# Side-chain changes in a minibinder against structural protein P5

An arginine near the N terminus of structural protein P5, from Parabacteroides, was the most distinctive residue of the site, forming hydrogen bonds with the main chain of a 63-residue helical minibinder where its first helix ended.

Target sequence: MAKQPRGIRNNNPGNIRNSERNDWNGEVSKADKKDQAFEEFKTMADGVRAMMLLLQKYQRSYNLHTVKELVERWAPRNENNTAAYVRTVCKEMQMPECCGLDLTDKGTMCALVDAMCYVENGVHIDMADIEAGWEKM

Starting binder sequence: DSEEAEYFYLELVQFLYRYVDDVPALDAAVRAAARLPTYAEKTAYLRERFPDFYEAFLRDLAQ

Co-folded model of the target and the binder:
């Protein structure tokens, strides 16, 4: 594949869509944005941070704790192969889909984000960028 | 409709969102495909509209 995946090109490895209600720290200015539907961040760490903040919000505000629950909210079936997504994340993390995750634990969050970014983009993100995203929260 | 046809269609949709630049056109095509009754018809609909990406998807699957 000669082209970069969208999430890599946009520094948005979770493929977060544009929303007028959200104003993410580290996003590219409106004048510089080129993608009509998906967020664009200045650095990969910024995009990872946004992903981590959103996952913590799912856990805190919607009481979603397991890989299955978090992924089903992140990647609903109507635009995604959600079952395959859950299966791949569980395989990458070596965890059952029904096991509750502690997203205040750095190791757990970084492993979850690493696995999800692999599914989203078809490639792994550099763990240094994932850890930098954690540190920027 | 089979599990195999569903898997193929959904993997194609995921692939298209990774690479297609014109997301409004892709969103519209996916919404239109959703109204078709079978995954084979949904797949044919997307193939017709994104033929170069469909061929790239087949090459990606072969790896």
């Amino acid at each position: 594949m000669a082209k970069q995946p969208r999430g890599i090109r946009n520094n948005n490895p979770g493929n977060i869509r544009n929303s007028e209600r959200n104003d993410w720290n580290g996003e590219v200015s409106k004048a510089d944005k080129k993608d009509q539907a998906f967020e664009e961040f200045k650095t990969m760490a910024d995009g990872v941070r946004a992903m981590m903040l959103l996952l913590q919000k799912y856990q805190r505000s919607y009481n979603l704790h397991t890989v299955k629950e978090l992924v089903e909210r992140w990647a609903p079936r109507n635009e995604n192969n959600t079952a395959a997504y859950v299966r791949t994340v569980c395989k990458e993390m070596q965890m059952p889909e029904c096991c509750g995750l502690d997203l205040t634990d750095k190791g757990t969050m970084c492993a979850l984000v690493d696995a999800m970014c692999y599914v989203e983009n078809g490639v792994h993100i550099d763990m240094a960028d994932i850890e930098a995203g954690w540190e920027k929260m | 409709d089979s599990e195999e046809a569903e898997y193929f269609y959904l993997e194609l949709v995921q692939f298209l969102y990774r690479y297609v630049d014109d997301v409004p056109a892709l969103d519209a095509a996916v919404r239109a495909a959703a109204r078709l009754p079978t995954y084979a018809e949904k797949t044919a609909y997307l193939r017709e509209r994104f033929p170069d990406f469909y061929e790239a998807f087949l090459r990606d699957l072969a790896q």

Every structure and every effect on binding described here was predicted by computation, not measured.

The arginine, target Arg6, met the backbone of binder Tyr17, Arg18 and Val20. Each mutant was made from the running best, initially the starting design, and compared with it.

## 1. Y19R/D27E

Binder Tyr19, in helix 1, lay against target Lys3, Gln4 and Pro5, while Asp27, in binder helix 2, formed a salt bridge with target Arg17. The mutant ranked far worse and could not be placed reliably. An arginine near target Lys3 may have been repelled, but the longer acid could also have contributed.

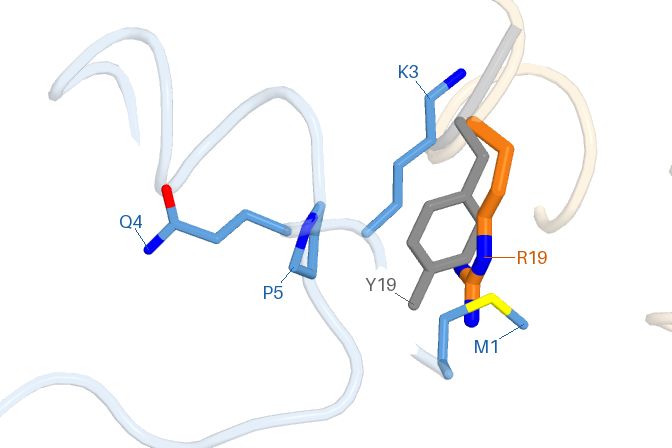
Y19R laid onto the earlier pose, with the old side chain gray, the new one orange, and target Met1, Lys3, Gln4 and Pro5 blue. Throughout, dashed lines are the polar contacts of just the one model drawn; the discussion ignores those that don't recur across predictions.

## 2. R18E/Y19A

Besides its backbone bond to target Arg6, binder Arg18 hydrogen-bonded to the main chain of target Val119 and Glu120 and touched Asn121. Replacing it together with Tyr19, which covered the target's N-terminal loop, was strongly disfavored by the calculation. No dependable pose emerged, perhaps because hydrogen-bond donors and an aromatic surface were removed at once.

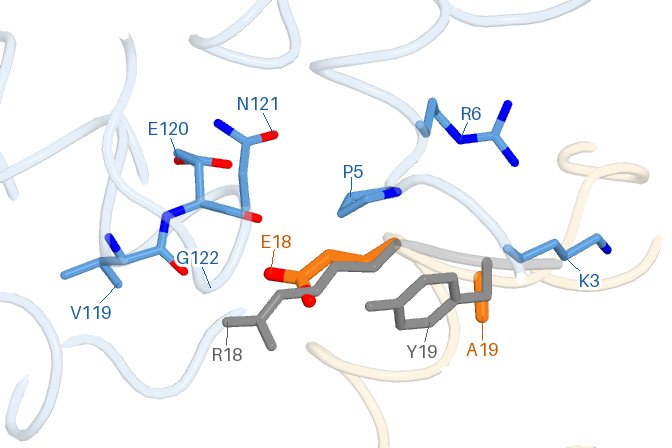
R18E/Y19A overlaid on the earlier pose, near target Lys3, Pro5, Arg6 and Glu120.

## 3. Y17V/Y19M

Binder Tyr17 rested against target Phe38, and binder Tyr19 against target Lys3 through Pro5. The mutant scored far below the running best, and its position was uncertain. Valine and methionine, although hydrophobic, lack the flat ring that one or both sites may have needed.

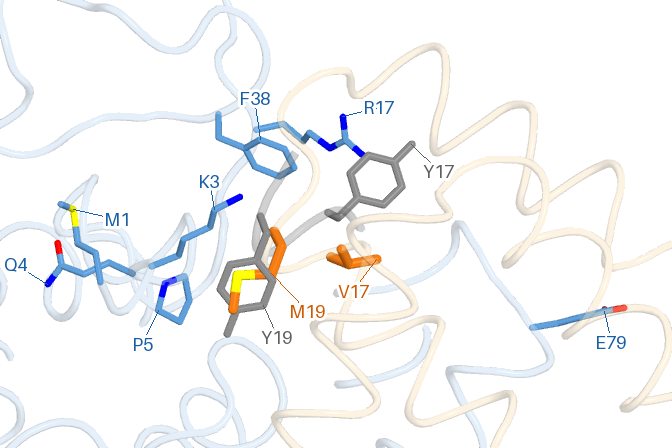
Y17V/Y19M with target Phe38, Lys3, Gln4 and Pro5.

## 4. R18E

This mutation alone reversed the charge of binder Arg18, which bonded to the backbone of target Val119 and Glu120. It ranked far worse, leaving no trustworthy pose. Glutamate cannot donate side-chain hydrogen bonds to carbonyls, and its charge was probably unwelcome beside target Glu120.

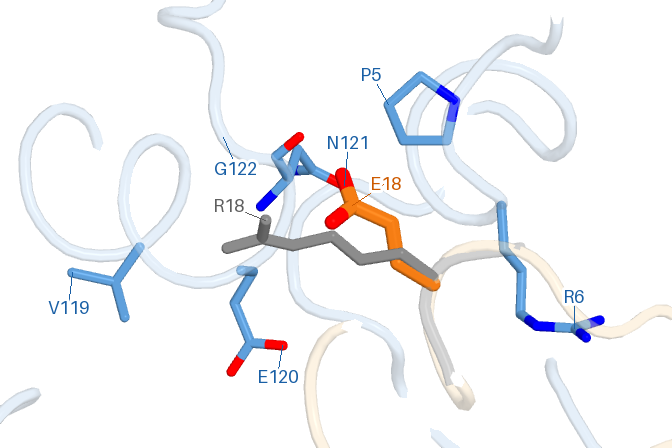
R18E superimposed on the earlier pose, beside target Arg6, Val119, Glu120 and Asn121.

## 5. D27N

Binder Asp27, the salt-bridge partner of target Arg17, became a neutral amide. The calculation disfavored the mutant and gave no reliable placement. Because asparagine preserves the shape of aspartate, the missing charge was the likely cause.

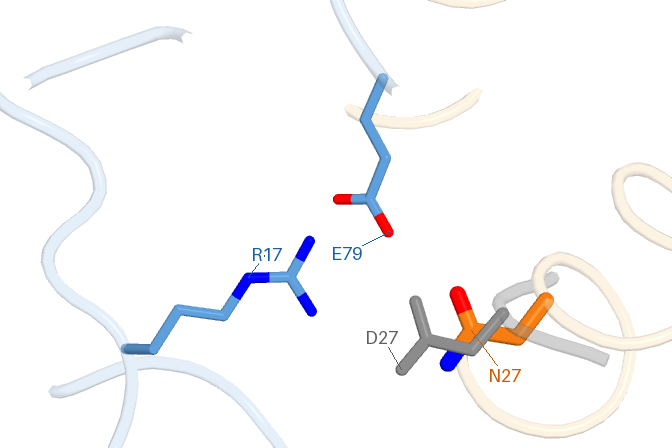
D27N with target Arg17 and Glu79.

## 6. D21N

Binder Asp21, in the loop after helix 1, formed salt bridges with target Lys3 and Arg9. Its amide counterpart scored below the running best. Asn21 only grazed target Arg6, and binder Tyr19 lost target Lys3. New contacts from binder Phe53 and Ala56 to target Met1 apparently did not compensate for the lost charge pairing.

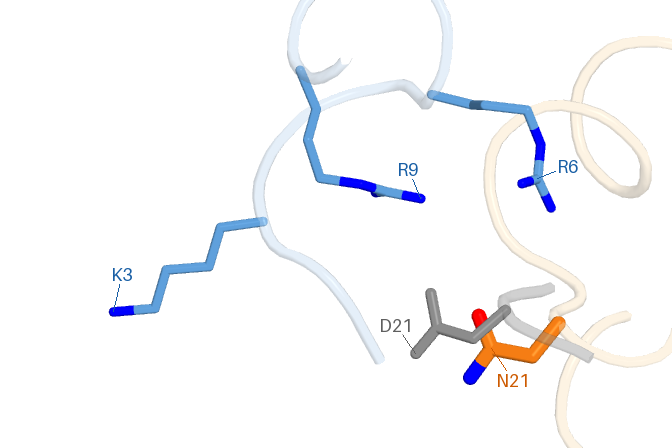
D21N among target Lys3, Arg6 and Arg9.

## 7. Q14M

Binder Gln14, in helix 1, made only marginal contact with target Val119. With methionine there, the design ranked far better and became the running best. Met14 settled against the valine, suggesting that a flexible nonpolar chain covered this hydrophobic spot more effectively than an amide, which is costly to withdraw from water.

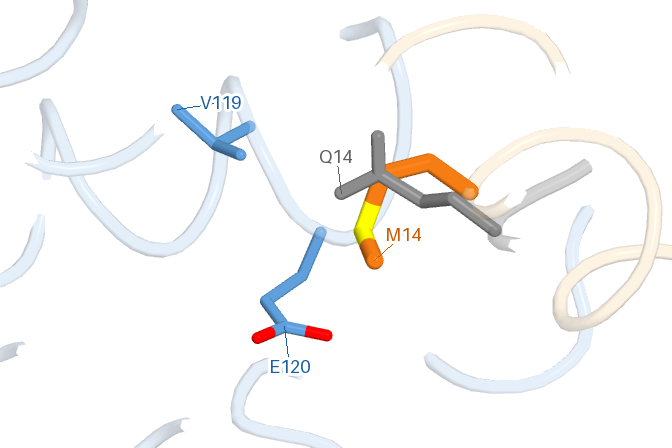
Q14M beside target Val119 and Glu120.

## 8. E6Q/D60E

Binder Glu6, early in helix 1, touched target Ala84 and paired with Arg87, whereas binder Asp60, in helix 4, had no lasting target contact. The mutant ranked about level with the running best and was not kept. Gln6 retained the Ala84 contact and hydrogen-bonded to target Asn81 and Arg87, plausibly offsetting the lost salt bridge.

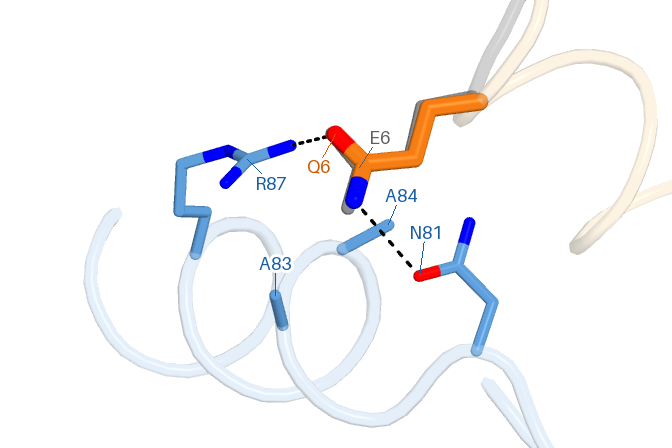
E6Q with target Asn81, Ala84 and Arg87.

## 9. V23E

Binder Val23, in helix 2, sat against target Ala37 and Phe38. The glutamate mutant ranked worse. Glu23 kept both contacts and gained a salt bridge with target Arg6, but also approached target Asp35. Repulsion between the acids, or the cost of placing charge on a nonpolar patch, probably outweighed the new pairing.

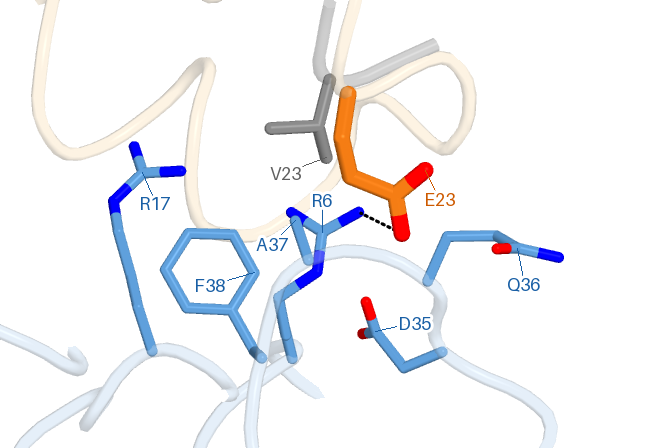
V23E near target Arg6, Asp35, Ala37 and Phe38.

## 10. R18W/D21Q

In the running best, binder Arg18 touched target Pro5 and bonded to the target backbone at Arg6 and Val119 through Asn121, while binder Asp21 now only brushed Arg6. The double mutant was heavily disfavored and had no well-defined pose. Tryptophan may have been too bulky for this polar site, although its effect was not isolated.

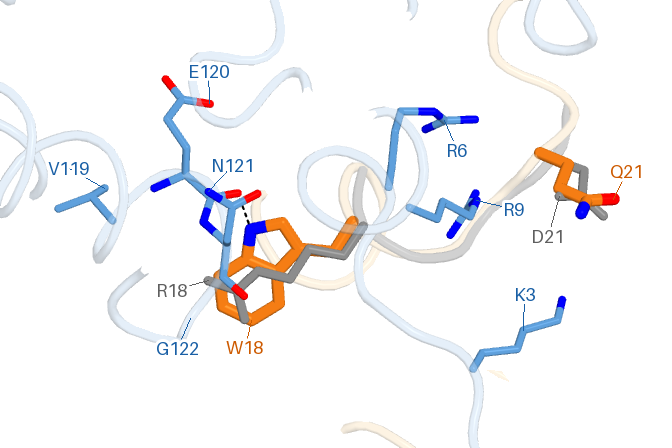
R18W/D21Q with target Lys3, Arg6, Arg9 and Val119 through Gly122.

## 11. Y39S

Binder Tyr39, in helix 3, hydrogen-bonded to the backbone of target Asn80. The serine mutant scored above the running best and replaced it, carrying Q14M along. Ser39 made no persistent target contact. Elsewhere, binder Glu3, Met14 and Ala34 gained contacts with target Arg87, Tyr85 and Asn78, respectively, while binder Glu6 lost target Ala84. Removing the large ring may have let the other helices seat more closely.

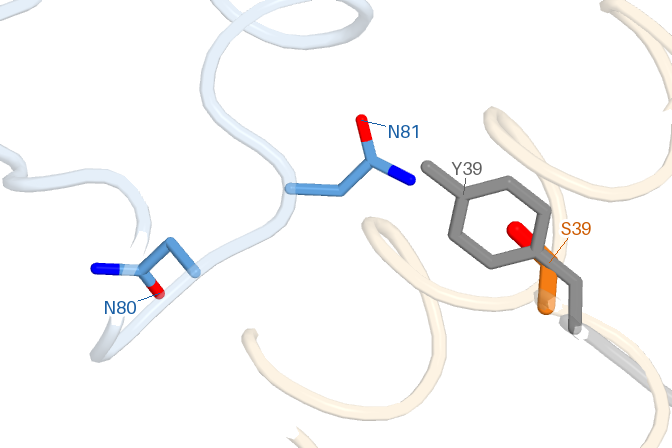
Y39S with target Asn80 and Asn81.

## 12. E6Y/A34F

Aromatic residues replaced binder Glu6, paired with target Arg87, and binder Ala34, which met target Asn78 from helix 2. The result ranked far worse. Tyr6 lay against target Asn80 without the salt bridge, Phe34 still touched Asn78, and binder Met14 lost target Tyr85. Added bulk at either position may have disturbed the fit.

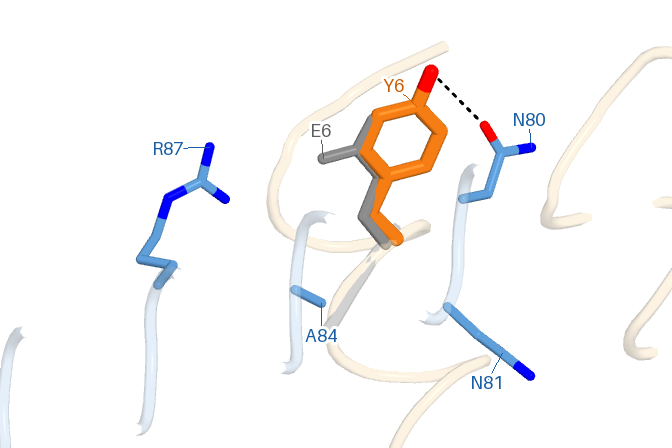
E6Y among target Asn80, Asn81, Ala84 and Arg87.

## 13. E3P/R35E

Binder Glu3 leaned on target Arg87, while binder Arg35, in helix 2, had no regular target partner. The ranking was essentially unchanged, so the running best stood. Pro3 scarcely reached Arg87, and binder Ala34 lost target Asn78, suggesting that neither contact was essential. Proline is also often tolerated in a helix's first turn.

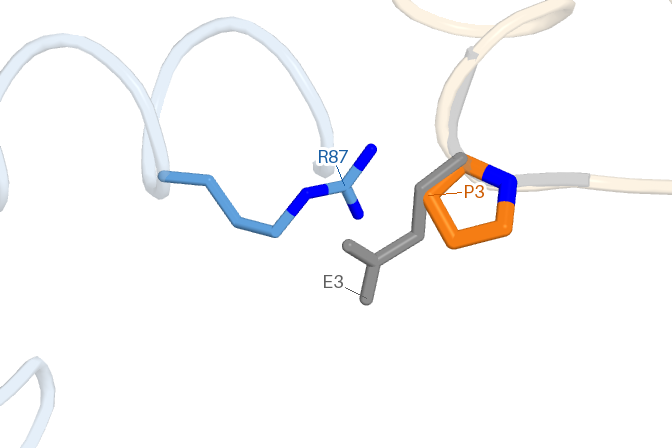
E3P beside target Arg87.

## 14. R18Q/Y19Q

Binder Arg18 bonded to the target backbone at Arg6 and Val119 through Asn121, and binder Tyr19 now covered target Met1 and Pro5. The mutant scored far below the running best. The pose shifted, and binder Ala34 left target Asn78. Gln18 kept most of the arginine's contacts, losing Val119, whereas Gln19 moved to target Ala2 and Lys3. Loss of the ring was therefore a plausible cause, though not separately tested.

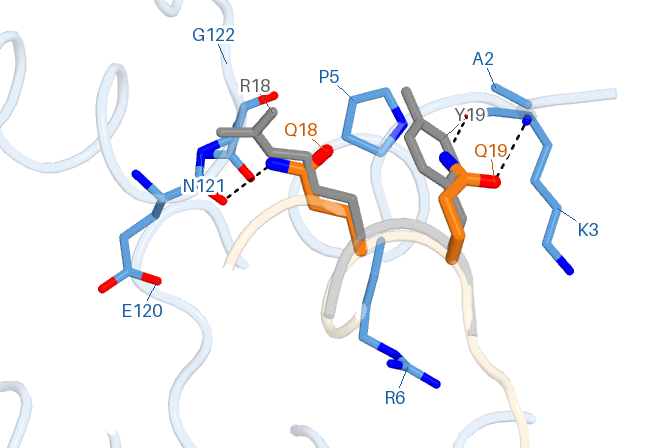
R18Q/Y19Q with target Ala2, Lys3, Pro5, Glu120 and Asn121.

## 15. E6R/Y17R

Arginines replaced binder Glu6, which paired with target Arg87, and binder Tyr17, which adjoined target Phe38. The calculation disfavored this mutant. Both interactions disappeared, as did contact between binder Met14 and target Glu120. Binder Arg17 kept its backbone bond to target Arg6 but lay near target Arg17 and Arg77, so repulsion probably added to these losses.

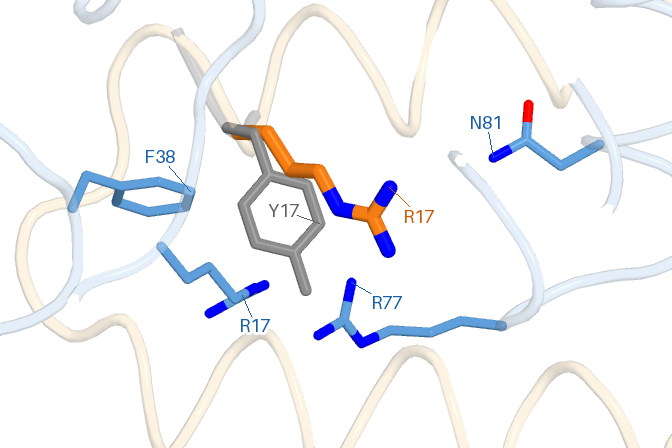
Y17R near target Arg17, Phe38 and Arg77.

## 16. Y7L/R18N

Binder Tyr7, in helix 1, skimmed target Ala84 and Thr88, while binder Arg18 spanned target Pro5, Arg6 and Val119 through Asn121. The mutant ranked better and became the running best. Leu7 remained peripheral. Asn18 kept the contacts with target Pro5, Arg6 and Glu120 and added a backbone hydrogen bond to target Arg9, while binder Tyr19 regained target Gln4. The shorter amide may have allowed a closer approach to the target's N-terminal segment, but neither mutation could be credited alone.

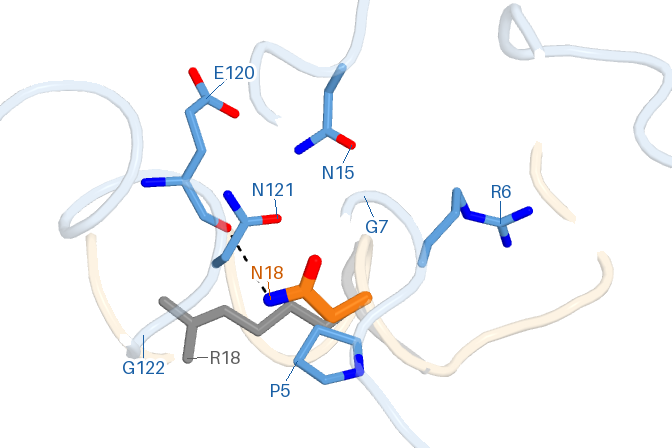
R18N with target Pro5, Arg6, Glu120 and Asn121.

## The final design and the preferences of the site

The best design overall, Y7L/Q14M/R18N/Y39S, ranked far better than the start and had a confidently predicted interface.

Final binder sequence: DSEEAELFYLELVMFLYNYVDDVPALDAAVRAAARLPTSAEKTAYLRERFPDFYEAFLRDLAQ

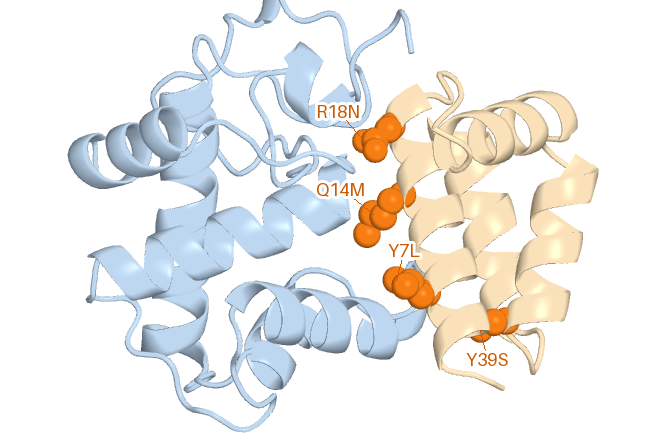
The final complex, with the target pale blue, the binder pale orange and side chains that differ from the start as orange spheres.

The predictions favored an interface carried by binder helix 1 and the residues just beyond it. Nonpolar Leu10 and Met14 covered target Tyr85 and Val119, with methionine giving the clearest gain in predicted binding. Binder Tyr17 and Val23 met target Phe38, and binder Tyr19 lay along the target's N-terminal loop. Every mutant lacking either tyrosine was disfavored, although each carried a second mutation. Position 18 suited a hydrogen-bond donor, asparagine or arginine, with its backbone paired to target Arg6.

Around this core, the calculation favored aspartate at binder positions 21 and 27, opposite basic target residues, and a small serine over tyrosine at 39, while accepting glutamate or glutamine at 6. It argued against acids at binder positions 18 and 23 and, less certainly because the mutations were paired, against large rings at 6, 18 and 34 and positive charge at 6, 17 and 19.